Scientist: The target is acylphosphatase from Vagococcus sp., and the site spans a helix and neighbouring loops. The binder is a 63-residue minibinder.

Target sequence: MKGMTDMKIAMTASGKVQGVGFRYTIQLLATQMNITGIVKNQSSGDVYIEACGSKESVQAFIEKVRNSPSCFCRVDHLYLDTSKKIGDYATFSIIY

Starting binder: QNKFSSNFESAEENIRMYEEVAKSMEKRLKKPGGGKEEKEIRKDYEEFRREFDKFMEWLKKNQ

A model of the two together, with the target as the first chain:
């Protein structure tokens, strides 16, 4: 059942999140959870994510990211921004 | 604090996670024509393999 509870959110993860397969882990996780969007390395060493899906799926996705989705990475902080305009995505893609 | 000890719940689960992610990178590297992206993906693959090697070394010393 598709409801009126679809959610879009931007996130920025800091910690040990580059060079450890994090973007690819995020893409696999998002795809499994029916989340569309993007993930991208930032020059700061952080990782930027835009996520779109059902409210329940996006909320669960946020918590999996916050809790470090693999033992190879460490998410020290996850900044959330609900005010950003986020486009429509057909898939979840890594942006280089 | 040792990152691997704080996330160590099952060696098999961590190995499977590595294998899934590495396979994803390998599939991308088989795509034709990805010059700049190919270089970054190859770097990502090598860096991640190095992290996995560290994890496997840690397992040997802590088992």
């Amino acid at each position: 059942m598709k409801g009126m509870t679809d959610m879009k959110i931007a996130m920025t993860a800091s910690g040990k999140v580059q060079g450890v397969g994090f973007r690819y882990t995020i893409q696999l996780l998002a795809t499994q959870m029916n989340i569309t969007g993007i993930v991208k390395n930032q020059s700061s060493g952080d990782v930027y994510i835009e996520a779109c899906g059902s409210k329940e799926s996006v909320q669960a996705f946020i918590e999996k990211v916050r809790n470090s989705p693999s033992c190879f990475c460490r998410v020290d902080h996850l900044y959330l921004d609900t005010s950003k305009k986020i486009g429509d995505y057909a898939t979840f893609s890594i942006i280089y | 604090q040792n990152k691997f000890s704080s996330n160590f719940e099952s060696a098999e689960e961590n190995i499977r996670m590595y294998e899934e992610v590495a396979k994803s990178m390998e599939k991308r590297l088989k795509k034709p024509g990805g010059g700049k992206e190919e270089k970054e993906i190859r770097k990502d693959y090598e860096e991640f393999r190095r992290e996995f090697d560290k994890f496997m070394e840690w397992l040997k010393k802590n088992q």

Colleague: Every structure and binding outcome here is computed, with nothing measured experimentally. Each design mutates the best binder so far, the template.

Scientist: Binder Asn7 has no steady contact, Arg28 meets target Tyr24 and Gln27, and binder Phe52 rests against target Phe72. What's the verdict on N7Q, R28Q and F52I?

Colleague: Unfavourable, with much weaker predicted binding. Binder Ile52 still meets target Phe72, but binder Gln28 loses arginine's hydrogen bond to target Gln27. The mutations' effects can't be separated.

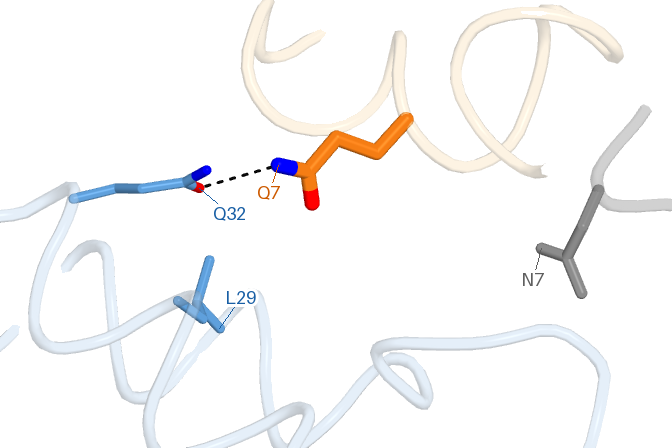
N7Q near target Leu29 and Gln32, with the old binder overlaid on the new pose, old side chain gray, new orange and target blue. In every panel, a dashed line is a polar contact in that particular model; the text counts only contacts that most of the models share.

Scientist: Binder Glu40 pairs with target Arg23 and touches Tyr96, while binder Glu47 touches target Gly19. Are R28N, E40M and E47Q a help, a hindrance or neither?

Colleague: Neither, as predicted. Binder Asn28 keeps arginine's contacts, and only the salt bridge at position 40 disappears, suggesting it is dispensable.

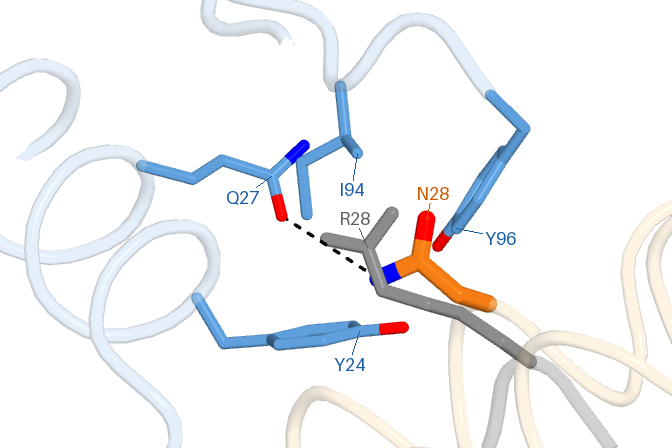
R28N with target Tyr24, Gln27, Ile94 and Tyr96.

Scientist: Binder Phe4 grazes target Cys71 and Phe72; binder Val21 meets target Tyr24 and Thr25; binder Phe48 covers target Val20, Gly21 and Phe72. Predict how F4M, V21A and F48W affect complex formation.

Colleague: It's predicted to be strongly disfavoured. Binder Trp48 hydrogen-bonds to target Val20's backbone, but the pose shifts and binder Ala21 loses target Thr25. Crowding and lost packing may both contribute.

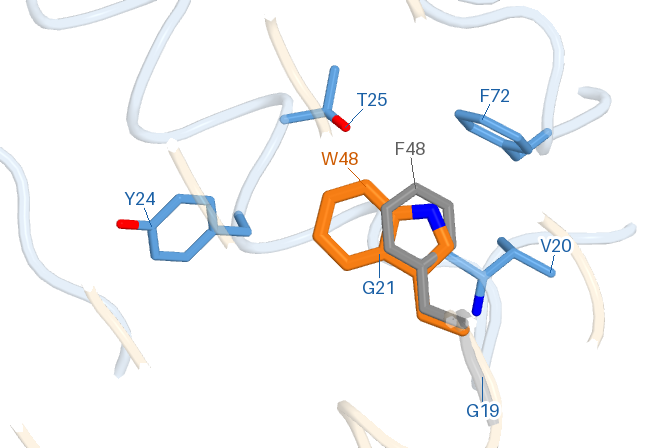
F48W with target Val20, Gly21, Tyr24 and Phe72.

Scientist: Binder Lys3 has no steady partner. What consequence does K3I have?

Colleague: Essentially none for predicted binding. Isoleucine finds no partner either, which probably explains it.

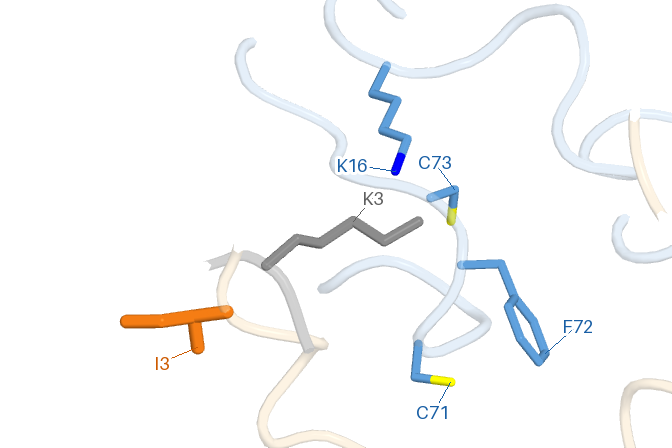
K3I with target Lys16, Cys71, Phe72 and Cys73.

Scientist: F52W enlarges a ring touching target Phe72. Is that a stronger or weaker binder than the template?

Colleague: Weaker, in the prediction. Tryptophan keeps the same partner, so contacts don't explain the drop; perhaps the larger ring fits less well.

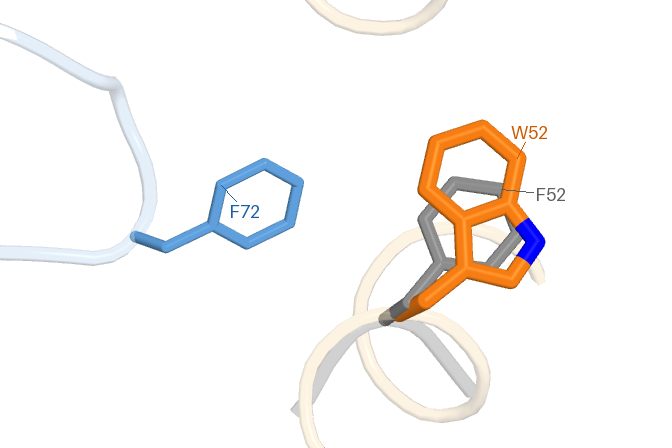
F52W with target Phe72.

Scientist: What's the verdict on K3F, N7H and F52L, changing two unengaged residues and that same ring?

Colleague: Unfavourable, with far weaker computed binding. Binder Leu52 retains target Phe72, while target Cys71 trades binder Asn14 for Tyr18 and brushes binder Phe3. That rearrangement may be costly.

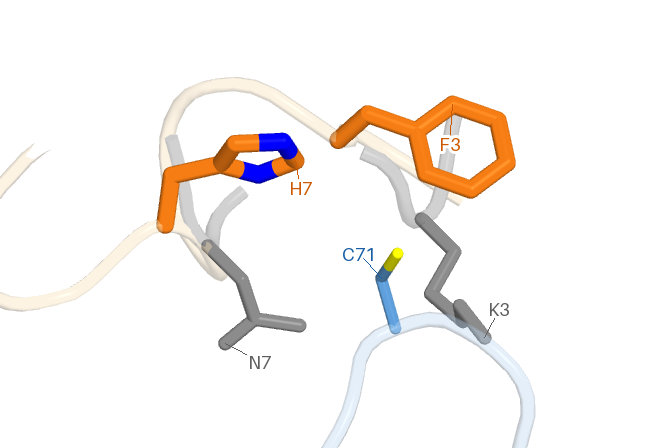
N7H and K3F with target Cys71, the old binder overlaid on the new pose.

Scientist: V21A and R28P replace residues touching target Tyr24, and F48Y alters the ring over target Val20. Help, hindrance or neither?

Colleague: A large predicted hindrance. Binder Tyr48 keeps the ring's partners, but Ala21 loses target Thr25, and binder Pro28 has no steady contact. Proline, lacking a backbone amide hydrogen, may also disturb its helix.

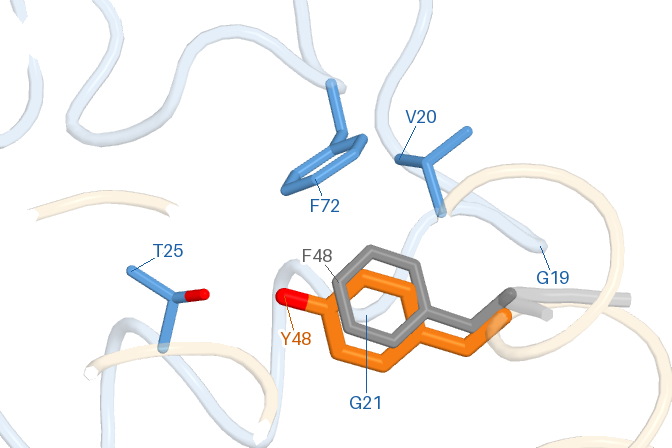
F48Y with target Gly19, Val20, Gly21, Thr25 and Phe72.

Scientist: Tyr18, in the binder's second helix, leans on target Phe72. What does Y18M do to complex formation?

Colleague: It's predicted to be strongly disfavoured. Methionine reaches target Ser70 and Phe72, but binder Asp44 loses target Tyr24. A rigid aromatic ring may position the binder better than a flexible chain.

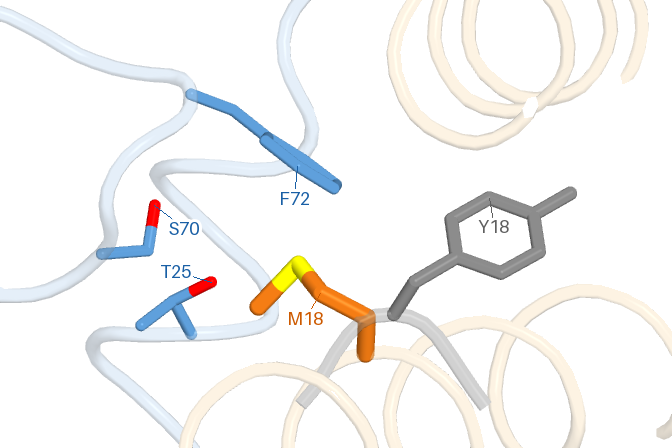
Y18M with target Thr25, Ser70 and Phe72.

Scientist: Ile41, in the binder's third helix, touches target Tyr96. What follows from I41L?

Colleague: Predicted binding weakens. Leucine meets target Tyr24 instead, and binder Asp44 loses its hydrogen bond and packing there. The side chain's branching apparently matters.

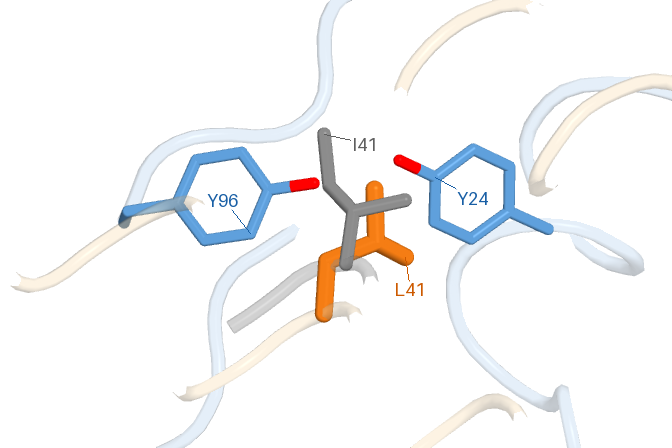
I41L with target Tyr24 and Tyr96.

Scientist: F48N removes the ring spanning target Val20, Gly21 and Phe72. Stronger or weaker than the template?

Colleague: Much weaker, as modelled. Asparagine no longer reaches target Phe72 and is probably too small and polar for this hydrophobic patch.

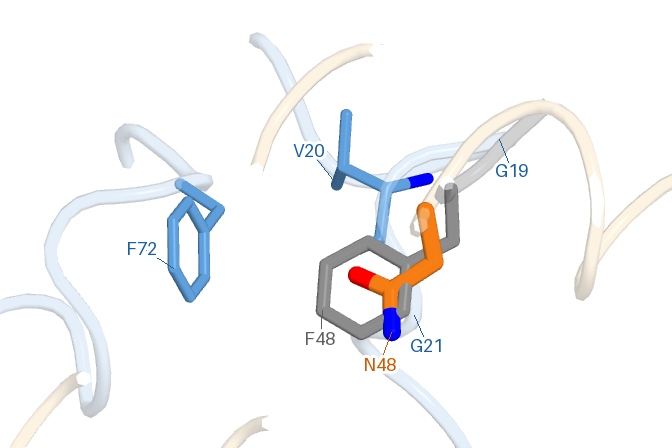
F48N with target Gly19, Val20, Gly21 and Phe72.

Scientist: Binder Asp44 and Glu51 form salt bridges with target Arg23 and Lys16, respectively, while binder Ile41 meets target Tyr96. What's the verdict on I41N, D44G and E51D?

Colleague: Very unfavourable for predicted binding. No reliable pose emerges, so the new contacts are unknown. Lost charge pairing, lost hydrophobic packing or a helix loosened by glycine could contribute.

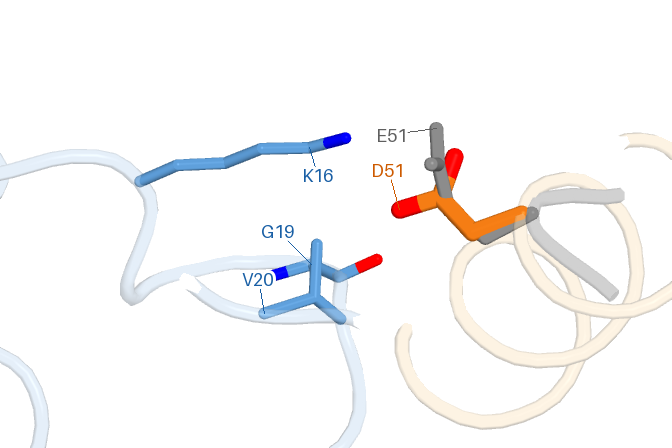
E51D with target Lys16, Gly19 and Val20.

Scientist: K3E reverses the charge of the binder's unengaged Lys3. Does it help or hinder?

Colleague: Neither, really, in the prediction. Glutamate gains a salt bridge with target Lys16, but the cost of shedding water may offset it.

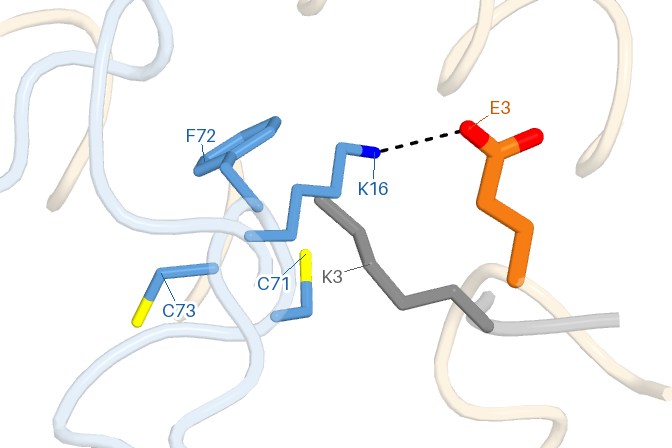
K3E with target Lys16, Cys71, Phe72 and Cys73.

Scientist: F4V and F52T remove rings near target Phe72, and E40T removes a partner of target Arg23. How does complex formation fare?

Colleague: It's predicted to be disfavoured. Binder Thr52 and Met56 touch target Phe72, but binder Phe48 no longer does, and binder positions 40 and 51 lose their salt bridges. Disturbed aromatic packing is one plausible cause.

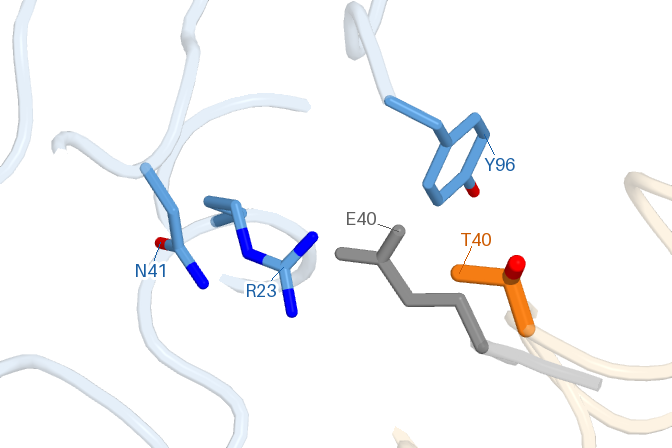
E40T with target Arg23, Asn41 and Tyr96.

Scientist: The template is still the starting binder, whose Phe55 lies against target Cys71 and Phe72. What consequence does F55Y have?

Colleague: Predicted binding becomes stronger, and this becomes the template. Tyrosine keeps target Phe72, while binder Ser5 gains target Cys71 and binder Glu20 gains target Leu28. The hydroxyl shows no hydrogen bond to the target, so its benefit may be indirect.

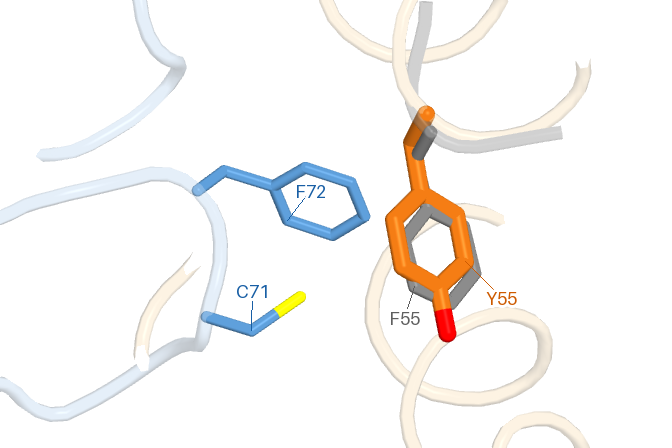
F55Y with target Cys71 and Phe72.

Scientist: Binder Ser5 shares a backbone hydrogen bond with target Cys71; binder Gly35 is unengaged; binder Glu40 meets target Arg23 and Tyr96. Is the design with S5Y, G35S and E40I stronger or weaker?

Colleague: Stronger, as predicted, and all three carry forward. Binder Tyr5 rests on target Cys71 and binder Ile40 on target Tyr96, while binder Ser35 stays unengaged. Added hydrophobic surface may help, though no mutation earns individual credit.

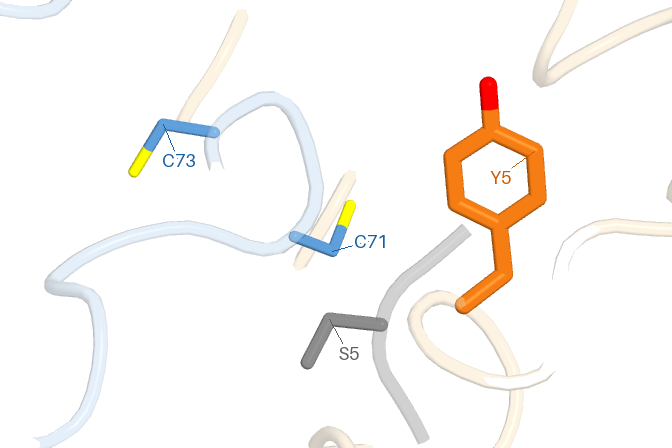
S5Y with target Cys71 and Cys73.

Scientist: Binder Phe52 still touches target Phe72. What's the verdict on F52L alone?

Colleague: Unfavourable, with far weaker predicted binding. Leucine keeps that contact, but target Cys71 again trades binder Asn14 for Tyr18, and binder Glu20 loses target Leu28 and Gln32. Phenylalanine's shape seems to support the wider interface.

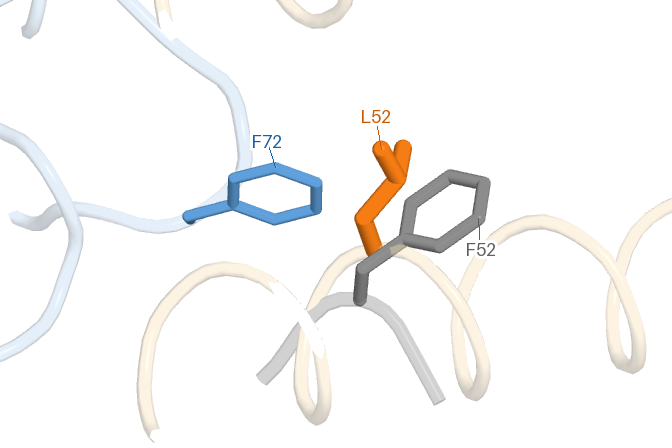
F52L with target Phe72.

Scientist: Binder Met17 skims target Thr25, Pro69 and Ser70; binder Tyr18 meets target Phe72; binder Glu51 meets target Lys16 and Val20. Do M17L, Y18L and E51S help or hinder?

Colleague: They're a large predicted hindrance. Binder Leu17 touches target Ser70, and binder Leu18 and Ser51 touch target Phe72, but that probably cannot replace the lost ring and salt bridge.

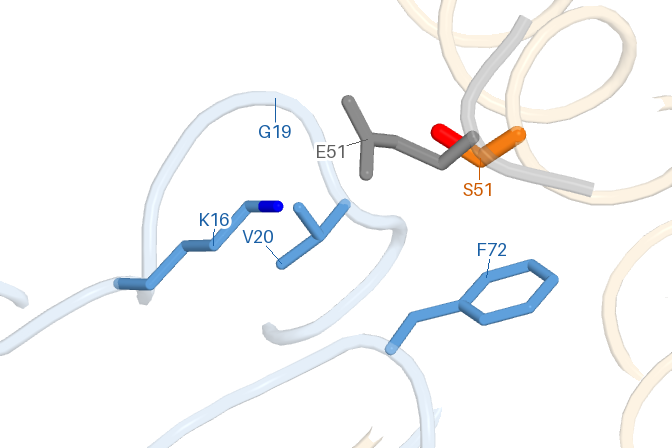
E51S with target Lys16, Gly19, Val20 and Phe72.

Scientist: Which design is best overall?

Colleague: The one carrying S5Y, G35S, E40I and F55Y, predicted to bind better than the start through a confidently modelled interface.

Its sequence: QNKFYSNFESAEENIRMYEEVAKSMEKRLKKPGGSKEEKIIRKDYEEFRREFDKYMEWLKKNQ

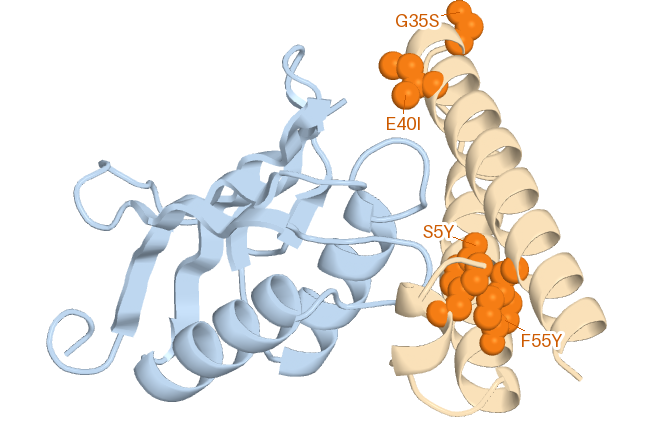
The final complex, target pale blue and binder pale orange, with mutated side chains as orange spheres.

Scientist: What does this target want from a binder?

Colleague: The predictions favour aromatic rings around target Phe72: binder Tyr18, Phe48, Phe52 and Tyr55. In the best design, binder Phe4, Tyr5 and Phe8 also gather around target Cys71.

They favour compact hydrophobic side chains elsewhere, with binder Val21 against the target helix and binder Ile40 and Ile41 against target Tyr96. Binder Asp44 and Glu51 supply acids for target Arg23 and Lys16, though neither is changed alone. Binder position 28 seems to suit a side chain that hydrogen-bonds to target Gln27, while binder position 3 is tolerant.

The predictions argue against resizing binder Phe52, removing the rings at 18 or 48, and changing the branching at 41. Proline or glycine at helical contact positions looks risky too.